User: What is the target, and where does the binder sit on it?

Reply: The target is a DUF6514 family protein from Candidatus Pseudoruminococcus, possibly just one domain of it. The binder, a nanobody, sits across an exposed strand, the loop after it and a neighboring helix. All structures and binding effects here are predictions, not measurements.

User: Here are the sequences, numbered sequentially rather than by an antibody scheme.

Target: MKHYSITVTELYDDELKQLTIYGIEYSNGERKLVITDITEDYKRLKRLVDLCNELELEVSQLNDVVEDFLSE

Starting binder: QVQLVESGGGSVQAGGSLRLSCAASGSTFSLNSMGWFRQAPGKEREGVAALAIGLGGTYYADSVKGRFTVSLDNAKNTVYLQMNSLKPEDTALYYCAADEEIHRSWYRPGNWKYWGQGTQVTVSA

The two are predicted to dock like this:
Amino acid sequence: MKHYSITVTELYDDELKQLTIYGIEYSNGERKLVITDITEDYKRLKRLVDLCNELELEVSQLNDVVEDFLSE
Amino acid sequence: QVQLVESGGGSVQAGGSLRLSCAASGSTFSLNSMGWFRQAPGKEREGVAALAIGLGGTYYADSVKGRFTVSLDNAKNTVYLQMNSLKPEDTALYYCAADEEIHRSWYRPGNWKYWGQGTQVTVSA
């Protein structure tokens, strides 16, 4: 079962009329956790999310994985 | 349906320490982030520190890194802000905030659903 998925936030700013930014949702049926505002790069985030699901990442490690992702 | 009550504010001389507390009550199982903001007279409310509940991530404004520590007592649904090496520019009304999501833009007040009433911190030279 896949526990991780991508979330979408649509924003408007003064210089751009529309901005799409992506986040990660974790859900195991008992708990739901959403981290928003990760990146505008859908393809790069999807590769991370697919890996999180393939490796069955423990949710306790999610924040560290996101920090590593952002430091690249 | 979440209530936040801050305590621990007061007056202290520069170089001193204070510890703020924020007790959460109500539907607290839905919370995944808690944090602290502050607002000085004539200035915008700014993010000070935040943590991701359960994940262990903590975040700080550059102006307070190394001096302030945010922590959580999950059993009491209480977040703390330990403020050391206080400076006059730390004088502000400090607010506790909580939210159901974890926002990477944690420092933006608009990302937080629940707010306390604020507690005053005054640091004299």

How do they meet?

Reply: The binder's CDR3, from Glu101 to Arg104, runs along target residues Leu33 to Ile38 and reaches the helix at Glu67 and Leu70. In CDR1, Asn32 touches target Leu33, while CDR2's Leu55 and Tyr59 meet target Asn63. Each trial is compared with the baseline, the best design so far.

User: What is your verdict on I102Y with R104K: a help, a hindrance, or neither?

Reply: A predicted hindrance. Binder Ile102 originally packs against target Leu33 and Ile35, and Arg104 forms a salt bridge with target Glu67. Lysine keeps the charge, but the variant has no reliable pose to show what changes.

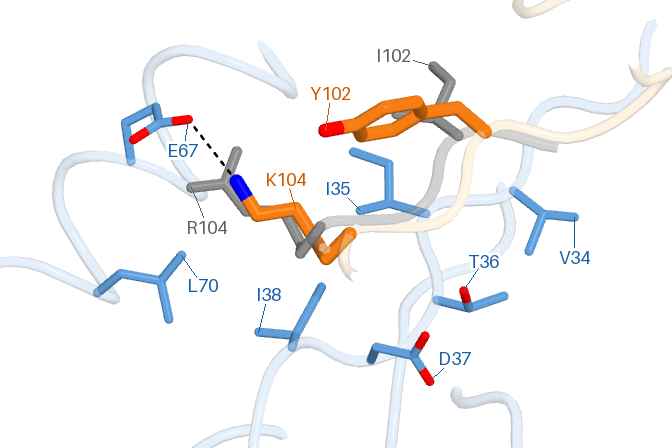
I102Y and R104K near target Ile35 and Glu67, with old side chains gray, new ones orange and target residues blue. Here and below, any dashes link polar atoms that lie close in one sampled model; the description keeps to bonds found in a majority of the models.

User: Does L55M with R104Y disrupt association?

Reply: Yes, association is predicted to suffer. Binder Leu55 starts against target Leu33 and Asn63, and tyrosine cannot reproduce Arg104's salt bridge. The binder's placement is uncertain, so the cause is too.

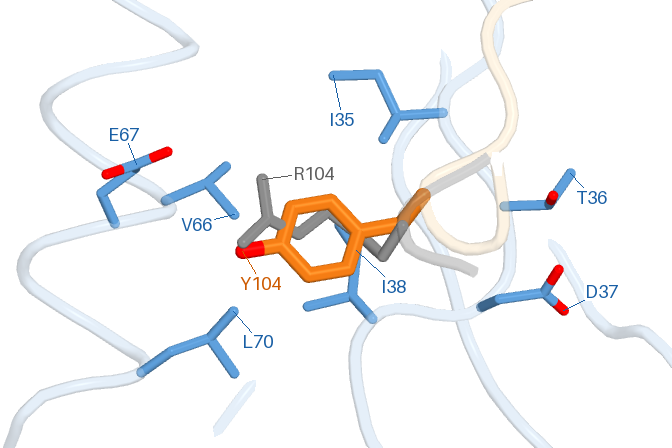
R104Y near target Ile35, Glu67 and Leu70.

User: Does E101V with I102Q gain or lose affinity?

Reply: It loses predicted affinity, with no dependable pose. Binder Glu101 originally rests on target Val34. Putting polar glutamine beside the target's hydrophobic Leu33 and Ile35 may be costly, though the substitutions cannot be separated.

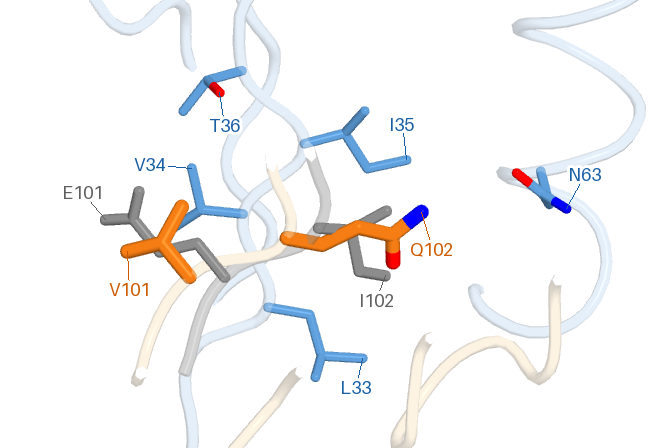
E101V and I102Q near target Leu33, Val34 and Ile35.

User: Does R104Y with S105K compromise binding?

Reply: Yes, in the prediction. Binder Ser105 only grazes target Asp37. Lysine could in principle pair with that acid, but arginine's charge at 104 is gone and the modelled arrangement is unresolved.

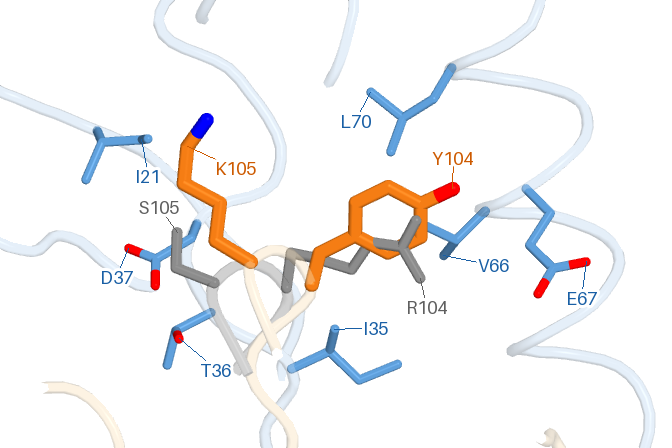
R104Y and S105K near target Asp37 and Glu67.

User: Is L55Y with N111R a help or a hindrance?

Reply: A large predicted help, and this becomes the baseline. Binder Tyr55 keeps leucine's contact with target Leu33 and packs on Ser60 in place of Asn63. Where Asn111 only brushed target Asp37, Arg111 forms a salt bridge with it and hydrogen-bonds to Thr36. Binder Ser105 also gains a hydrogen bond to Asp37. A broad ring against the helix and a long, positive side chain beside the acidic loop could both contribute.

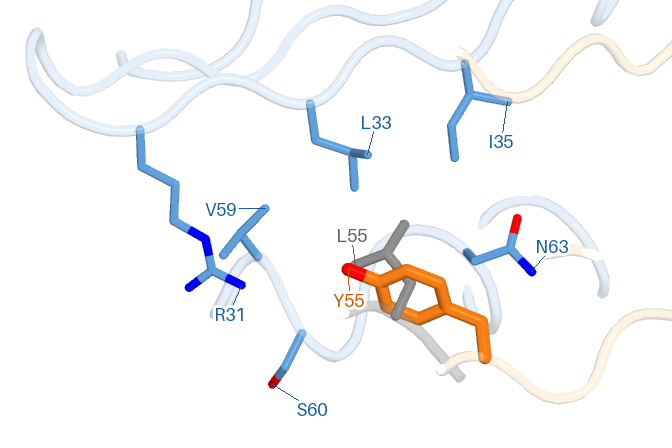
L55Y near target Leu33, Ser60 and Asn63.

User: Does M34V with G57A disrupt association?

Reply: No, predicted association improves, and both substitutions join the baseline. Binder position 34 has no lasting target contact either way, and Ala57, like glycine, only skims target Asn63. However, binder Tyr55 gains a hydrogen bond to the backbone of target Val59, so the benefit may come from subtly repositioned loops.

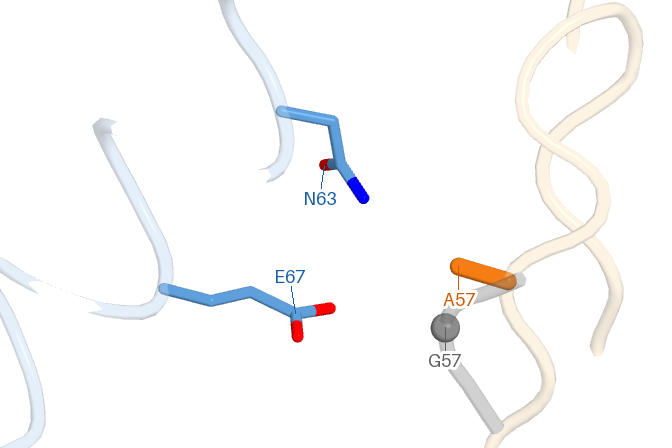
G57A near target Asn63 and Glu67.

User: Does Y55L with E101H gain or lose affinity?

Reply: It loses a great deal of predicted affinity. Binder Leu55 reaches target Ile35 but gives up Ser60 and the bond to Val59. His101 keeps target Val34 but loses Thr36, which Glu101 touches in the baseline. Binder Tyr59 also loses a hydrogen bond to target Glu67. New contacts elsewhere, including binder Gly54's backbone bond to target Arg31, apparently do not compensate.

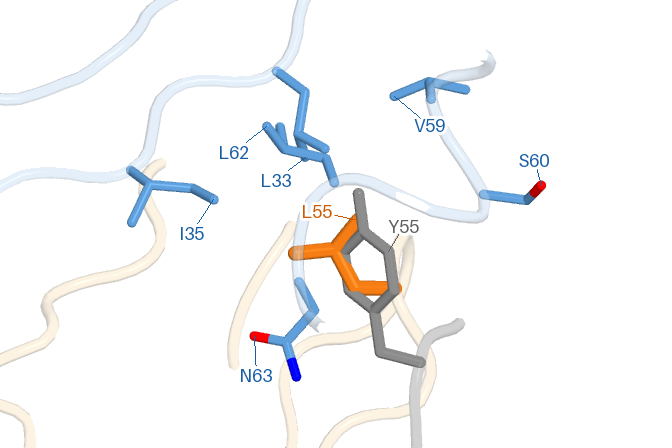
Y55L near target Leu33, Ile35, Val59 and Ser60.

User: Does R104H with R108Y compromise binding?

Reply: Yes, the predicted loss is severe. Binder His104 keeps the backbone bond to target Thr36 but loses Ile35, Ile38 and the Glu67 salt bridge, perhaps because its short ring cannot span the site. Tyr108 gives up only arginine's faint touch on target Leu11.

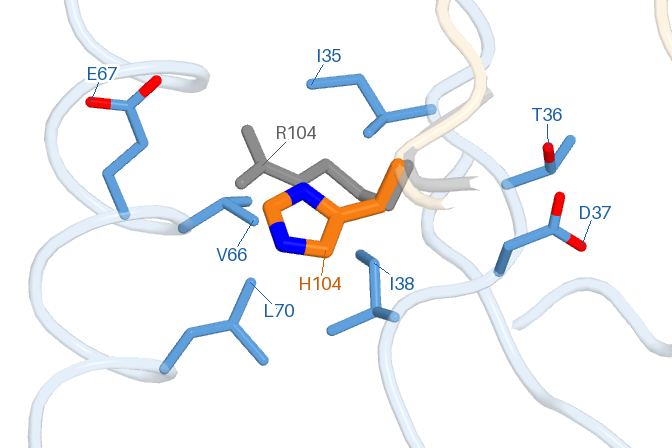
R104H near target Ile35, Ile38 and Glu67.

User: What is your verdict on E101D with R104M?

Reply: Neither help nor hindrance, as predicted, so the baseline stays. The shorter Asp101 keeps target Val34 but loses Thr36. Binder Met104 gives up the salt bridge, yet retains arginine's packing on target Ile35, Asp37, Ile38 and Leu70 and adds Val66. This suggests a long, flexible side chain can serve here without a charge.

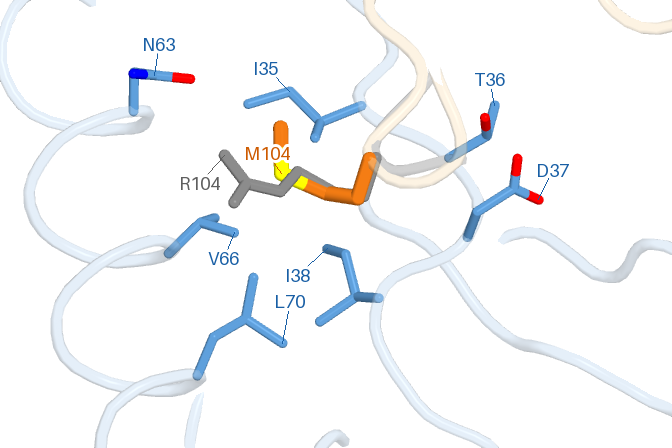
R104M near target Ile35, Val66 and Leu70.

User: Does I102F with H103N disrupt association?

Reply: Yes, badly, by prediction. In the baseline, binder Ile102 pairs through its backbone with target Val34 and Thr36, while His103 packs on and hydrogen-bonds to Thr36. A bulky ring might upset that pairing, but no credible pose emerges to show it.

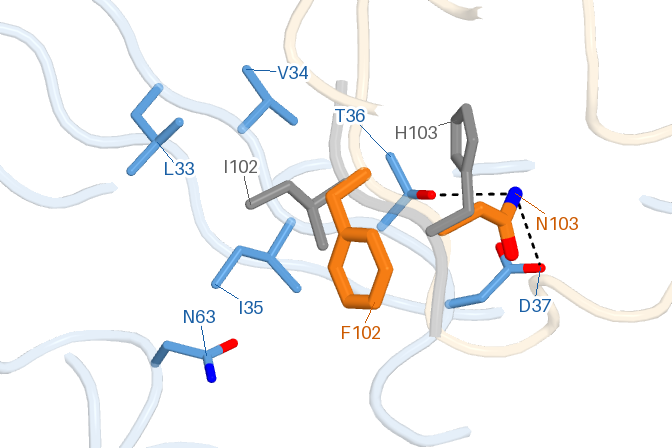
I102F and H103N near target Val34, Ile35 and Thr36.

User: Does I102V with R104I gain or lose affinity?

Reply: Predicted affinity drops sharply. Both residues keep their backbone bonds and packing partners, but the salt bridge to target Glu67 goes, as does binder Arg111's packing on target Leu11. The methionine variant manages without that bridge, so the contacts do not fully explain this.

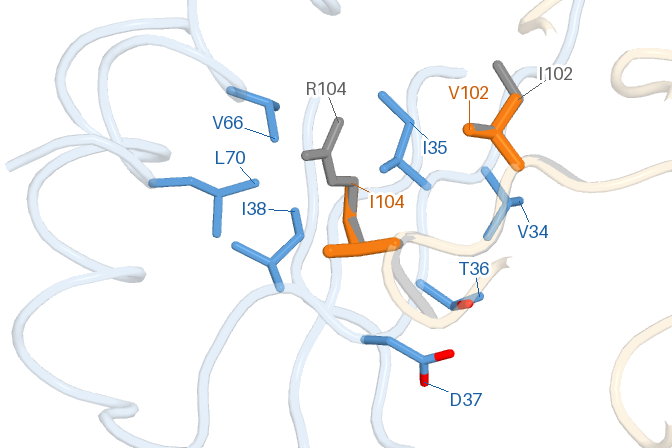
I102V and R104I near target Ile35, Thr36 and Leu70.

User: Does N32K with S105I compromise binding?

Reply: Yes, predicted binding weakens. Binder Lys32 touches target Leu33 just as asparagine does. Ile105 still packs on target Asp37 but has no hydroxyl to hydrogen-bond with it, a plausible cost beside a charged group.

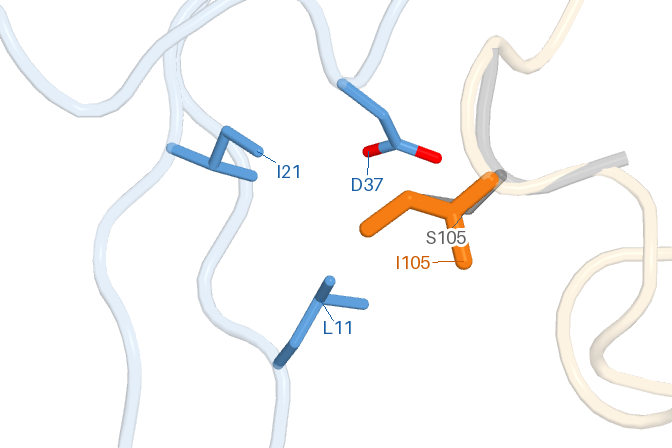
S105I near target Asp37 and Leu11.

User: Is N32G with R104I a help or a hindrance?

Reply: A major predicted hindrance. Lacking a side chain, binder Gly32 loses target Leu33. Ile104 keeps its packing, but target Glu67 loses both the salt bridge and the hydrogen bond from binder Tyr59, which may weaken the hold on the helix.

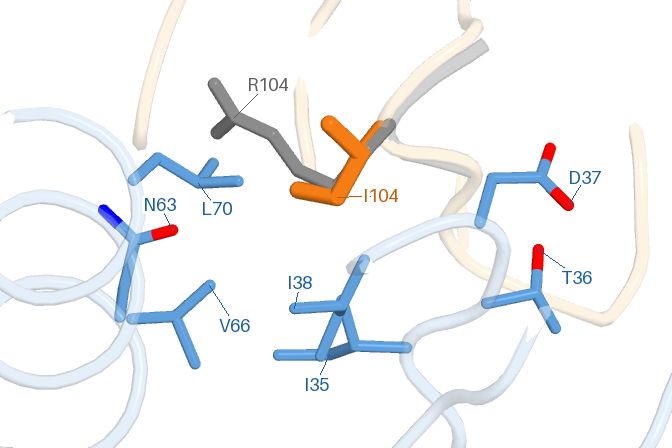
R104I near target Ile35, Ile38 and Leu70.

User: Does Y55L with E101Y disrupt association?

Reply: Yes, strongly in the prediction. Binder Tyr101 preserves glutamate's contacts with target Val34 and Thr36. Leu55 again trades target Ser60 and the Val59 bond for Ile35, while binder Tyr59 loses target Glu67 and Arg104 loses target Ile38. The recurring losses suggest that tyrosine at 55 helps seat the binder.

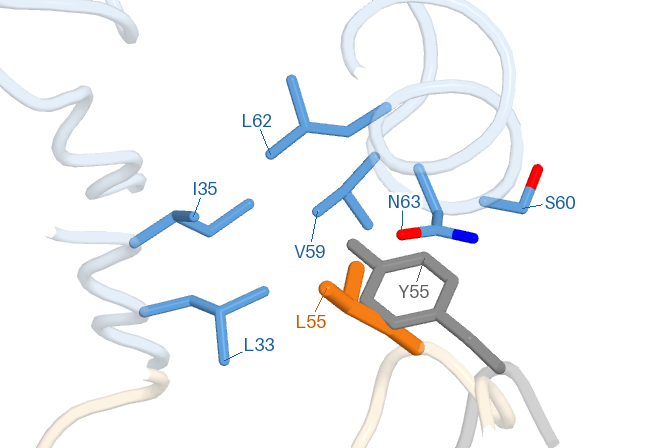
Y55L near target Ile35, Val59 and Ser60.

User: Does N32R with Y55A gain or lose affinity?

Reply: It loses predicted affinity. Binder Arg32 maintains the contact with target Leu33, but little Ala55 reaches only Asn63, dropping Leu33, Ser60 and the Val59 bond. Binder Arg104 also slips off target Ile38. The contacts do not explain why this costs less than the Y55L combinations.

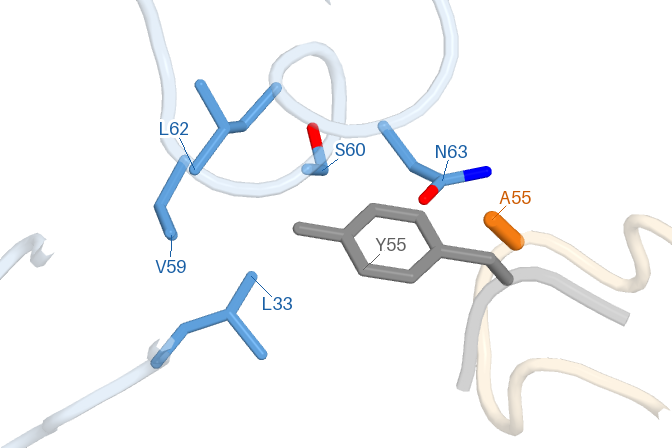
Y55A near target Leu33, Ser60 and Asn63.

User: Does I102T with R108L compromise binding?

Reply: Yes, the predicted penalty is heavy, and the pose is unreliable. Binder Arg108 has only a marginal contact with target Leu11 to lose. Threonine is branched like Ile102, but its hydroxyl may be a poor match for target Ile35.

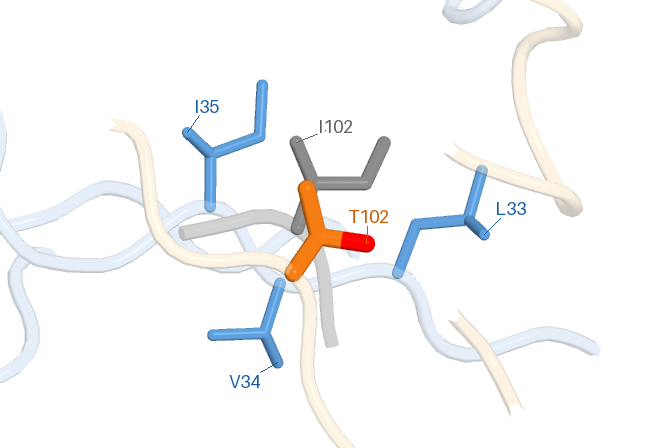
I102T near target Leu33, Val34 and Ile35.

User: What is your verdict on N32A with R104P?

Reply: A serious predicted hindrance, with the binder's position left uncertain. Alanine offers target Leu33 less surface than Asn32 does. Proline lacks both arginine's reach and a backbone NH, so it could disturb the pairing with target Thr36.

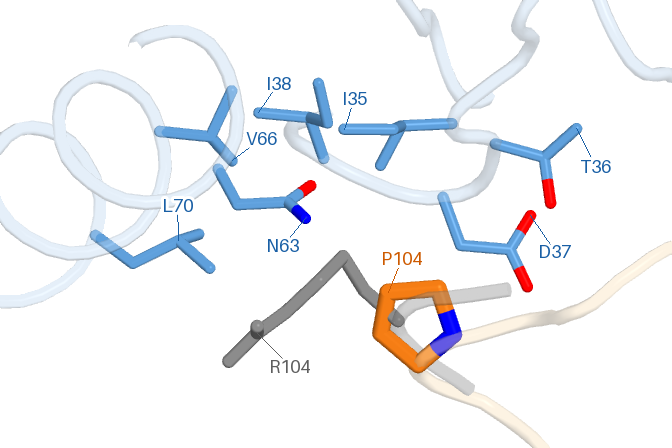
R104P near target Ile35, Thr36 and Leu70.

User: Does E101L with R111N disrupt association?

Reply: Yes, predicted association falls steeply. Binder Leu101 keeps target Val34 and Thr36, whereas Asn111 hardly reaches Asp37, surrendering the salt bridge, the Thr36 hydrogen bond and the Leu11 packing. Losing arginine is the likelier cause, though it is not isolated.

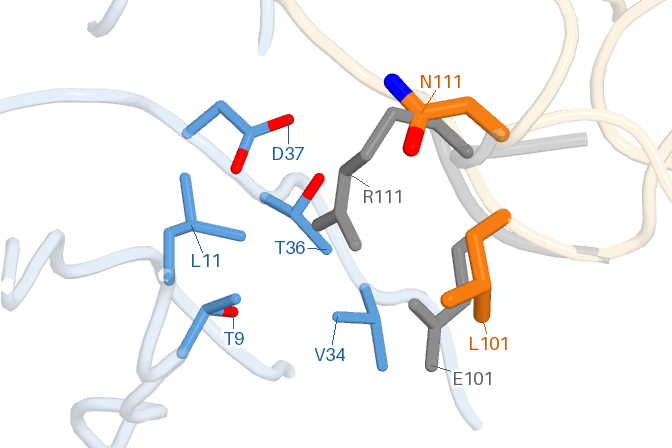
E101L and R111N near target Leu11, Thr36 and Asp37.

User: Does Y55L with R104I gain or lose affinity?

Reply: It loses much of its predicted affinity. Binder Leu55 picks up target Ile35 but loses Ser60 and the Val59 bond. Target Glu67 loses its links to binder positions 104 and 59, and His103 stops packing on target Thr36. The helix seems to be held less well at both ends of the site.

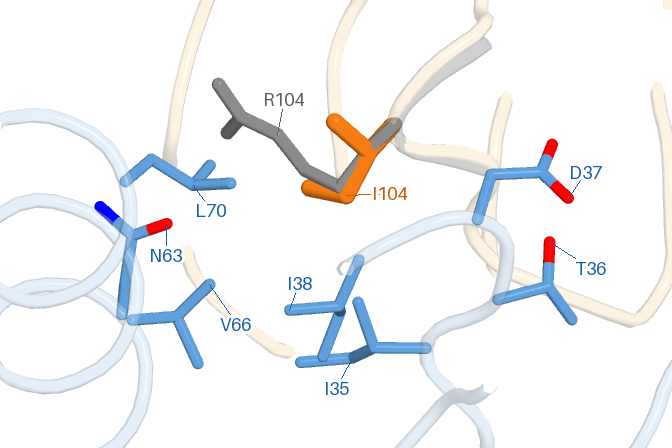
R104I near target Ile35, Val66 and Leu70.

User: Which design is best overall?

Reply: The one carrying M34V, L55Y, G57A and N111R. It has a confidently modelled interface and is predicted to bind far better than the start.

Its sequence: QVQLVESGGGSVQAGGSLRLSCAASGSTFSLNSVGWFRQAPGKEREGVAALAIGYGATYYADSVKGRFTVSLDNAKNTVYLQMNSLKPEDTALYYCAADEEIHRSWYRPGRWKYWGQGTQVTVSA

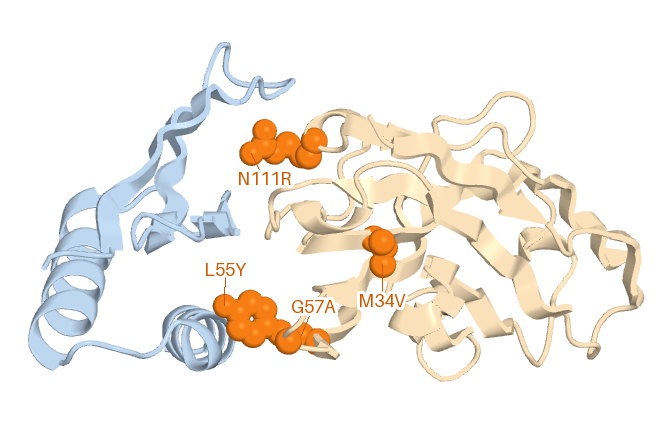
The whole complex, with the target pale blue, the binder pale orange and side chains that differ from the start as orange spheres.

User: What does this target want from a binder?

Reply: The predictions favor a CDR3 whose backbone at 102 and 104 pairs with target Val34 and Thr36, with hydrophobic isoleucine at 102 against target Ile35 and His103 bonding to Thr36. Position 104 suits a long, flexible side chain: arginine, or methionine when accompanied by Asp101. Around target Asp37, they favor a small hydrogen-bonding Ser105 and a positive Arg111. Against the helix, they favor Tyr55 and Tyr59, which combine broad rings with hydrogen bonding, while Asn32 and Glu101 cover target Leu33 and Val34. Val34 and Ala57 in the binder may help indirectly.

Since substitutions come in pairs, individual effects remain inferences. With that caution, the predictions argue against replacing Ile102, putting rings, isoleucine or lysine at 104, shrinking Tyr55, or removing the polar partners of target Asp37.